Engineer: A loop proline sits beside the helices of this site on the target, an AbiEii/AbiGii toxin family nucleotidyl transferase from a Deltaproteobacteria bacterium.

The target sequence is: MAELASFTEQRRLSVTGIVATKLHAILDRGTRRDFFDLYVTMQIQALGIAECLAAMRDVYGPELNEPLLLRALTYFEDAEREATLPGEGANDWTTVKDFFLTRVGQLLVPPTKVLAIQAREVDVRPRHEGA

The starting 90-residue minibinder is: SSSFSESVKELFYLLIELFDIILESDDDSEEASEMIFIIYNLFRRLKNMSEKKLKKFLKLFKKYGGKEYSPEEVIKIFKKLFKKVEKASQ

Here is the predicted structure of the unmutated complex.
């Protein structure tokens, strides 16, 4: 148990560096590879945009232009002009674009409280994700 | 059950560690690009695997325990085990 906890902590520190580097690369150039590298990192590590921004602040400091970073995360024109990458599948680029558009959109304009008659539905069960 | 859940996490951690090694190298080569997609594909296949197949995968995977492997050797092990588990699918 202690060995697994130490391993996990060391991996978290490495992840911070990787995420910050890939976000910086997207801000600076936004290549197709940069978007895929960040996307795969976020999927594998189960990261949201907020965690990625926090990692960026940890490495580069609190004075980052976060609005600029978020705009860069949805600017695909240069990456789309590149040839498909070695290993890239037919639908992978569309998946990556949709991912960033959705996740940045959710962060910038989170869902306004949509009032539905919900309270009774949730009262019966604890948080359960049955298949 | 708890042991099963912990073993599954270790499989994912191994793939994550493999992925991190490549990204930390900051390697822009075509080989590195292909490796990233290979590892991601392995991760997705493992994530989508049924519990039954995952139990079989883990049983086979434990035979490789107690040794150190190169990134390429780990990839080959995962590919080999996916083949064995998928052949049992009828």
């Amino acid at each position: 148990m202690a060995e697994l906890a130490s391993f996990t902590e060391q991996r978290r520190l490495s992840v911070t560096g990787i995420v910050a580097t890939k976000l910086h690369a997207i801000l600076d150039r936004g290549t197709r590879r940069d978007f895929f590298d960040l996307y795969v990192t976020m999927q594998i590590q189960a990261l949201g945009i907020a965690e990625c921004l926090a990692a960026m602040r940890d490495v580069y400091g609190p004075e980052l232009n976060e609005p600029l970073l978020l705009r860069a995360l949805t600017y695909f024109e240069d990456a789309e002009r590149e040839a498909t990458l070695p290993g890239e599948g037919a639908n992978d680029w569309t998946t990556v674009k949709d991912f960033f558009l959705t996740r940045v959109g959710q962060l910038l304009v989170p869902p306004t409280k949509v009032l539905a008659i919900q309270a009774r539905e949730v009262d019966v069960r604890p948080r359960h994700e049955g298949a | 059950s708890s042991s099963f859940s912990e073993s599954v996490k270790e499989l994912f951690y191994l793939l994550i560690e493999l992925f991190d090694i490549i990204l930390e190298s900051d390697d822009d080569s075509e080989e590195a690009s292909e490796m990233i997609f290979i590892i991601y594909n392995l991760f997705r296949r493992l994530k989508n695997m049924s519990e039954k197949k995952l139990k079989k995968f883990l049983k086979l995977f434990k035979k490789y325990g107690g040794k150190e492997y190169s990134p390429e050797e780990v990839i080959k092990i995962f590919k080999k085990l996916f083949k064995k588990v998928e052949k049992a699918s009828q």

Analyst: That proline is target P86, which meets the binder's helix 2. Binder helix 1 lies against target I18, V40 and I44. All structures and binding effects here are computed, and would take experiments to confirm. Each variant is compared with the parent, the best design so far, and its changes carry forward only if it does better.

Engineer: Binder E24 hydrogen-bonds to target S14 and touches I18, D28 grazes target R33, and F37 rests against target F36, L85, G87 and E88. Does E24D+D28W+F37D push predicted affinity up or down?

Analyst: Down, with no reliable pose. Trading a well-packed ring for a carboxylate is a likely cause, though the other changes may contribute.

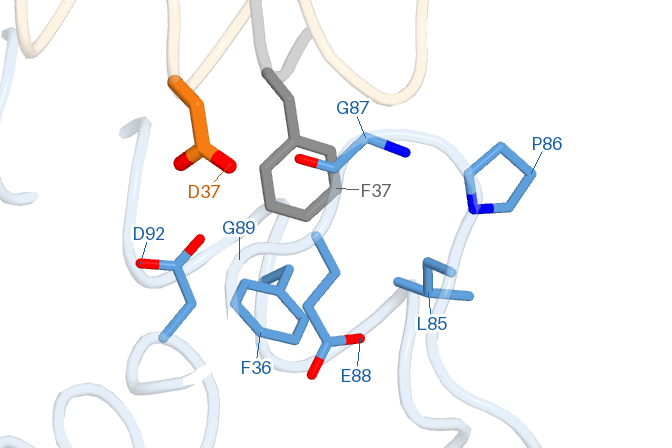
F37D laid onto the parent's pose near target F36, L85 and E88, with the old side chain gray, the new one orange and target residues blue. Each close-up shows one of several predicted models, with close polar atoms joined by dashes; some don't hold up in repeat predictions, and the text doesn't count them.

Engineer: Binder Y13 brushes target T8 and R11, L23 meets target I18 and D37, and E34 lies on target P86. Is Y13G+L23F+E34D expected to bind more poorly, as my colleague thinks?

Analyst: Yes, the prediction agrees, and the placement is uncertain. Glycine may loosen helix 1, or phenylalanine may crowd the leucine's space.

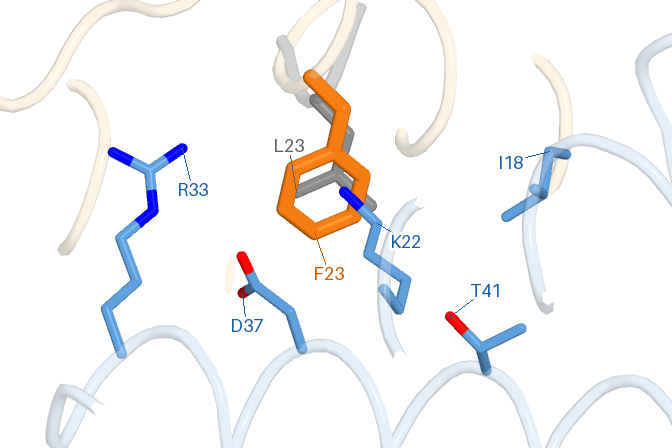
L23F beside target I18, K22 and D37.

Engineer: Binder F19 sits against target V40, T41 and I44, while I36 skims target R33, D37 and V40. Is F19Y+I36P going to bind worse?

Analyst: Yes, it is predicted to, and no clear pose emerges. Burying a hydroxyl may be costly, and proline can strain a helix, but this pair doesn't separate the two.

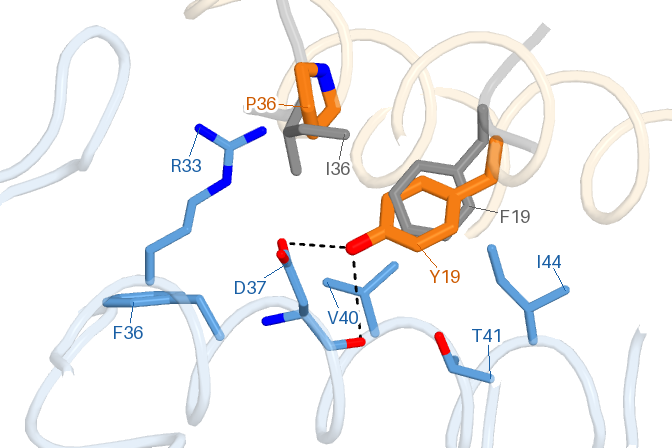
F19Y+I36P near target F36, V40 and T41.

Engineer: Besides F19, consider binder S33, hydrogen-bonded to the backbone of target P86, and F43, against target I44. Which binds more tightly, F19W+S33W+F43I or the parent?

Analyst: The parent, by prediction. The variant has no dependable pose, perhaps because two tryptophans add too much bulk.

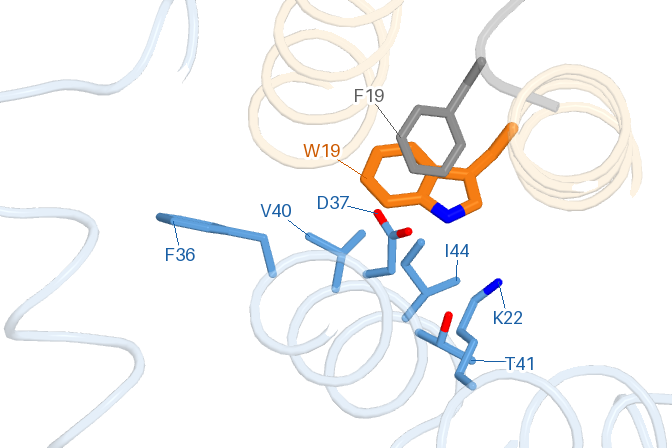
F19W beside target V40, T41 and I44.

Engineer: Binder Y40, in helix 2, contacts target Y39, V40, Q43 and I44. Tell me whether Y40F gains or loses affinity.

Analyst: It gains predicted affinity and becomes the parent. The ring keeps the same neighbors, and binder E34 adds a backbone-to-backbone hydrogen bond with target P86. This largely nonpolar patch probably suits a ring with no hydroxyl to pull out of water.

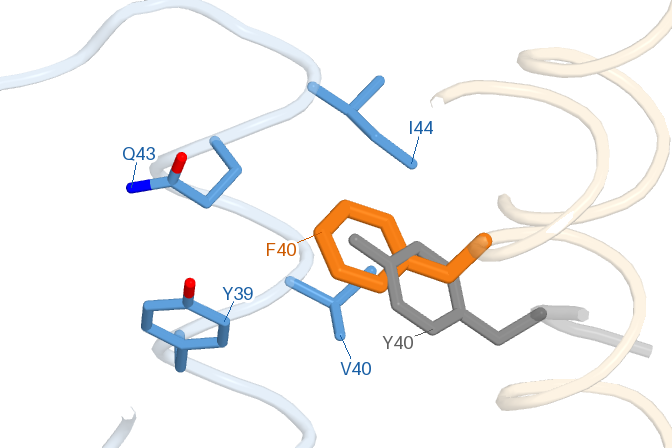
Y40F among target Y39, V40, Q43 and I44.

Engineer: Binder E24 now lacks a steady contact, as does loop residue Y69, while F43 meets target I44. Does E24D+F43R+Y69R move affinity up or down?

Analyst: Neither direction, the prediction suggests. D24 just reaches target I18, and R43 target Q43. The pose shifts, with binder F40 trading target Q43 and I44 for F36 and D92, so gains may offset losses.

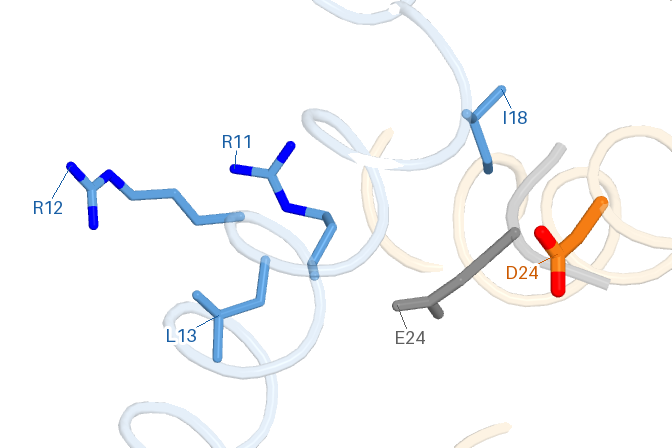
E24D near target R11 and I18.

Engineer: Neither binder R45, in helix 2, nor G66, in a loop, steadily touches the target. Is my colleague right that R45N+G66D binds more poorly?

Analyst: No, it is predicted to bind more strongly, and both changes are kept. Neither new residue makes steady contact, but the pose shifts: binder Y13 gains target F7, I16 leaves target I44, and F40 moves from target Q43 and I44 to F36 and D92. The contacts don't explain the gain, which is presumably indirect.

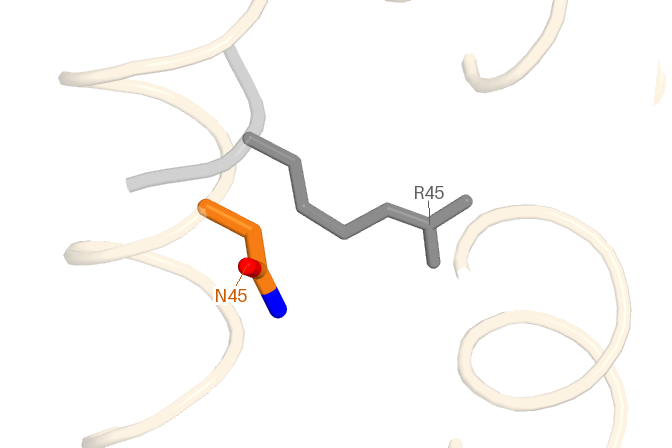
R45N, with no target residue close enough to draw.

Engineer: Binder Y13 now leans on target L4 and F7. Will Y13D bind worse?

Analyst: No, about equally in the model. D13 forms a salt bridge with target R12, and in a shifted pose binder E17 reaches target F7 and R11. These may compensate for the missing ring.

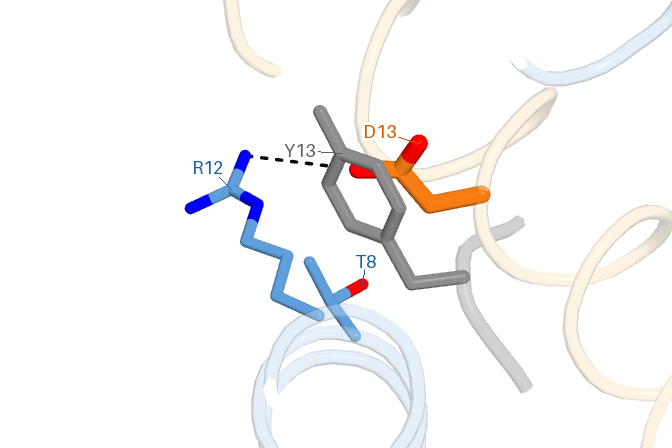
Y13D near target T8 and R12, with the parent laid onto the new pose.

Engineer: Binder D27 has a backbone hydrogen bond with target R33, Y13 meets target L4 and F7, and F37 lies between target F36 and the P86 loop. Which binds more tightly, Y13I+D27S+F37W or the parent?

Analyst: The parent, by a wide predicted margin, and the variant can't be placed reliably. Tryptophan may overfill the space at binder position 37, though that change isn't isolated.

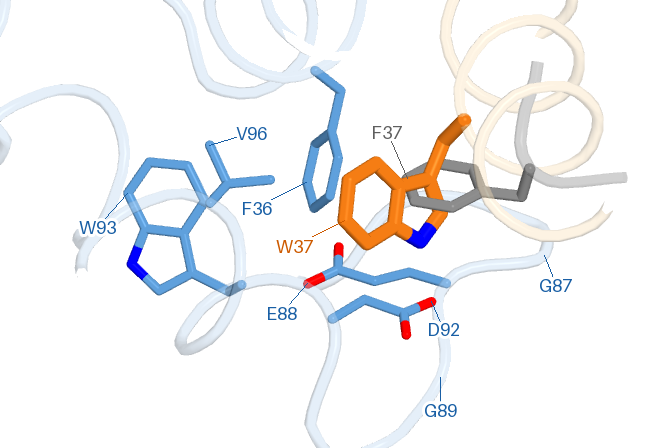
F37W laid onto the parent's pose near target F36, G87 and D92.

Engineer: Binder E34 both packs against target P86 and shares a backbone hydrogen bond with it. Does E34A gain or lose affinity?

Analyst: It loses predicted affinity. The hydrogen bond survives, but the packing goes, as does binder D26's salt bridge to target K22. Glutamate's methylenes probably cover the proline ring in a way alanine cannot.

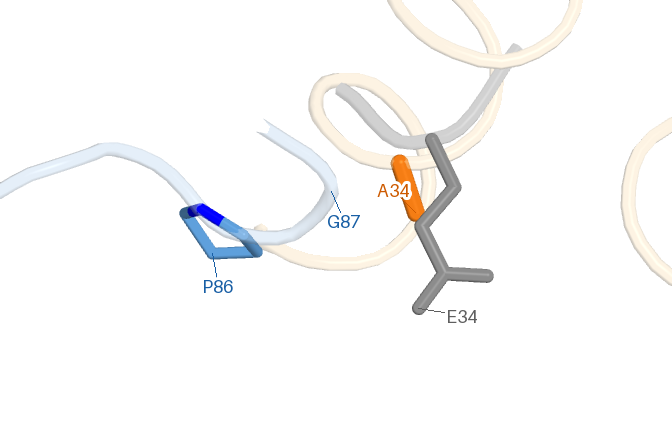
E34A beside target P86 and G87.

Engineer: Binder D28 grazes target R33, F40 contacts target F36, Y39, V40, D92, T95 and V96, and R44 lies along target Y39 and T95. Does D28Q+F40M+R44L send affinity up or down?

Analyst: Neither, as computed. The pose shifts, and Q28 and L44 make only glancing contact. M40 holds target Y39, V40 and D92, so a flexible nonpolar chain may partly replace the ring.

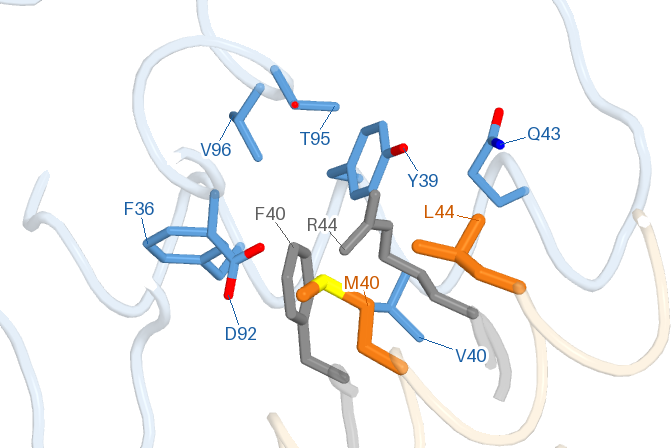
F40M+R44L near target Y39, V40, D92 and T95.

Engineer: Back to binder D27 and its backbone hydrogen bond with target R33. My colleague expects D27E to bind more poorly. Is that so?

Analyst: Yes, according to the prediction. That bond remains, but hydrogen bonds from binder E24 to target S14 and binder K47 to target Q43 disappear. The longer side chain may subtly disturb the binder's loop.

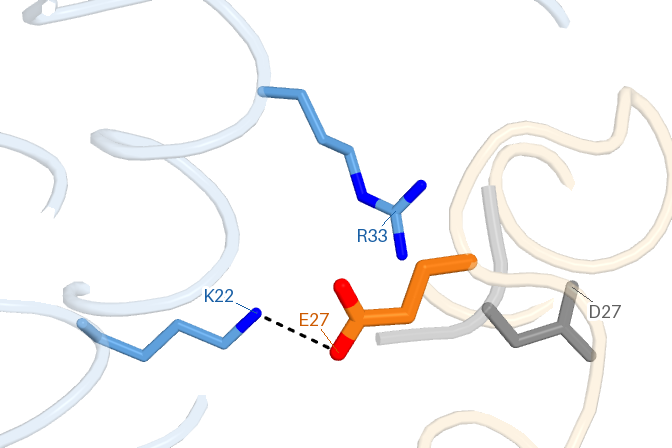
D27E near target K22 and R33.

Engineer: Binder Y13 contacts target L4 and F7, F19 covers target V40, T41 and I44, and N41 brushes target D92. Is Y13L+F19T+N41R going to bind worse?

Analyst: No, modelled binding is about equal. L13 keeps target F7, while T19 only skims target V40 and I44. R41 makes a salt bridge with target D92 and a hydrogen bond to the G87 backbone, possibly repaying the lost packing.

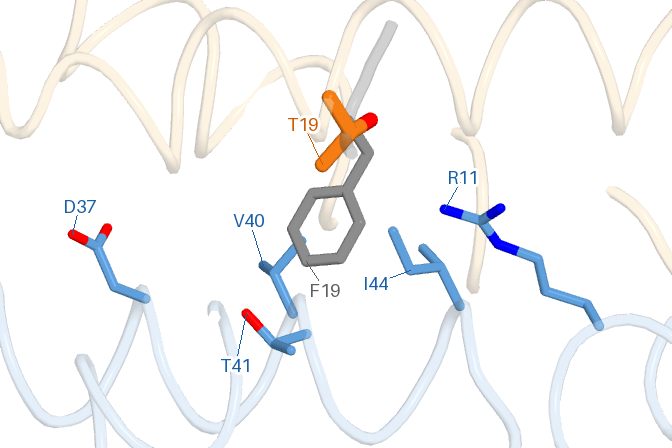
F19T beside target V40, T41 and I44.

Engineer: Binder I16 rests on target R11, I36 skims target R33, D37 and V40, and K62, in helix 3, has no steady contact. Compare I16M+I36P+K62S with the parent: which binds more tightly?

Analyst: The variant, by a large predicted margin, so it becomes the parent. M16 reaches target I44 and Q45, P36 fits against target F36, and binder F40 regains target Q43. Methionine's reach and proline's compact ring may both improve the fit, but no single change can take the credit. I36P also appeared in the losing pair with F19Y, so its context seems to matter.

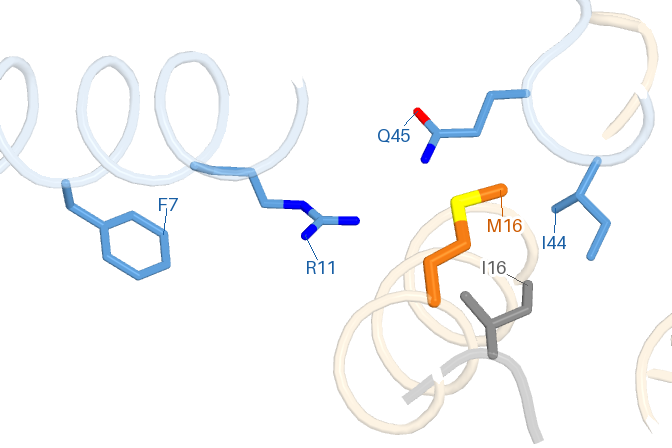
I16M among target R11, I44 and Q45.

Engineer: Binder A32 and S33 lightly touch target R33, and S33 also brushes target L85 and P86. Does A32E+S33D gain or lose affinity?

Analyst: It loses a great deal of predicted affinity, leaving no trustworthy pose. Despite the nearby arginine, adjacent carboxylates may be too costly to bury, or may repel the binder's neighboring acids.

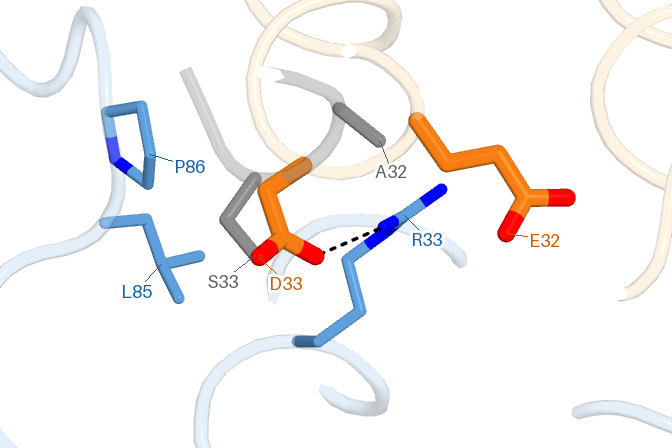
A32E+S33D near target R33, L85 and P86.

Engineer: Binder E24 now lies against target I18, and F43 against target I44. Does E24A+F43K push affinity up or down?

Analyst: Down, in the prediction. A24 loses contact and, although K43 still meets target I44, binder F19 comes off that residue and F40 off target V40. Thinner nonpolar packing is a plausible reason.

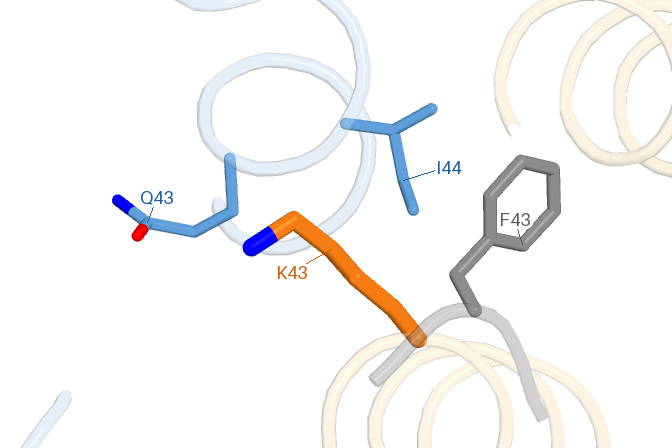
F43K beside target Q43 and I44.

Engineer: Binder V8, in helix 1, has no lasting target contact. Does V8L bind more poorly, as my colleague suspects?

Analyst: Yes, computed binding is weaker. L8 makes no steady contact either, while binder F19 loses target I44 and F40 gains target Y39. These contacts offer no clear explanation.

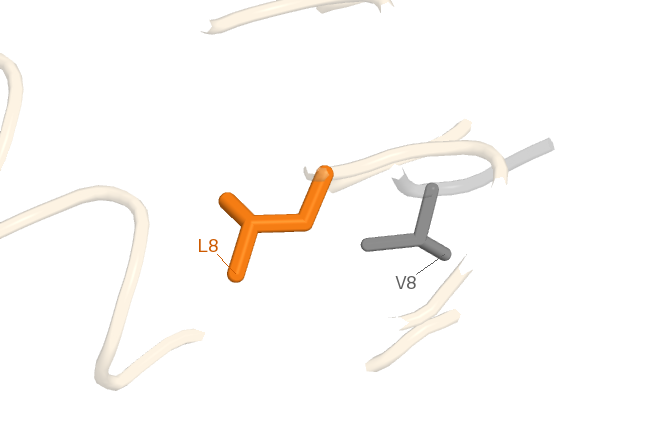
V8L, with no target residue near enough to show.

Engineer: Binder I22 grazes target R33, and F43 sits on target I44. Will I22R+F43W bind worse?

Analyst: Yes, far worse by prediction, with no settled pose. The new arginine may repel target R33, or tryptophan may be too large beside target I44.

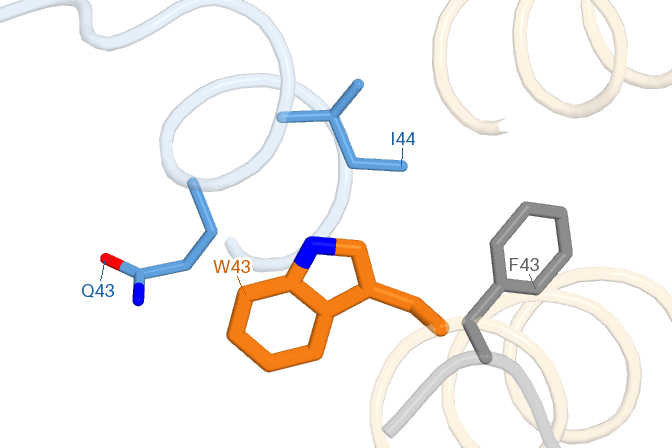
F43W beside target Q43 and I44.

Engineer: Binder F12, in helix 1, makes no consistent target contact. Which binds more tightly, F12A or the parent?

Analyst: F12A is predicted to, and it is kept. A12 nestles against target I44, binder F4 gains target A46 and M16 gains target T41, although F19 leaves target I44. Removing the bulky ring probably lets this end of the helix settle closer.

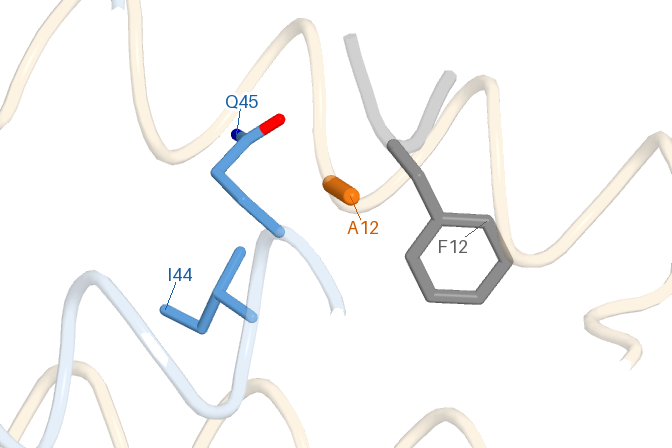
F12A near target I44 and Q45.

Engineer: Which design is best overall?

Analyst: The one carrying F12A+I16M+I36P+Y40F+R45N+K62S+G66D. It has a confidently modelled interface and is predicted to bind far better than the start.

Its sequence is: SSSFSESVKELAYLLMELFDIILESDDDSEEASEMPFIIFNLFRNLKNMSEKKLKKFLKLFSKYGDKEYSPEEVIKIFKKLFKKVEKASQ

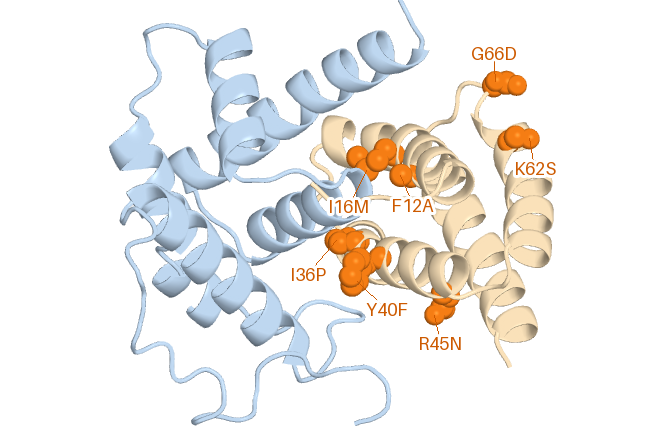
The whole final complex, with the target pale blue, the binder pale orange and side chains that differ from the start as orange spheres.

Engineer: What does this target want from a binder?

Analyst: The predictions favor nonpolar cover for the target helix bearing V40 and I44. Binder helix 1 supplies a small A12, a flexible M16 and F19, while helix 2 supplies F40, preferred over tyrosine, and F43. Binder P36 and F37 meet target F36, with F37 also lining the P86 loop. The support for M16 and P36 comes only from a combined change.

At the edge, the predictions favor a side chain at binder position 34 long enough to cover target P86, and aspartate over glutamate at 27, beside target R33. Binder position 13 appears more tolerant.

They disfavor leucine at binder position 8, even without direct contact. With less certainty, since these changes came in groups, they also argue against tryptophan at 19, 33, 37 or 43, aspartate at 37, and paired acids at 32 and 33.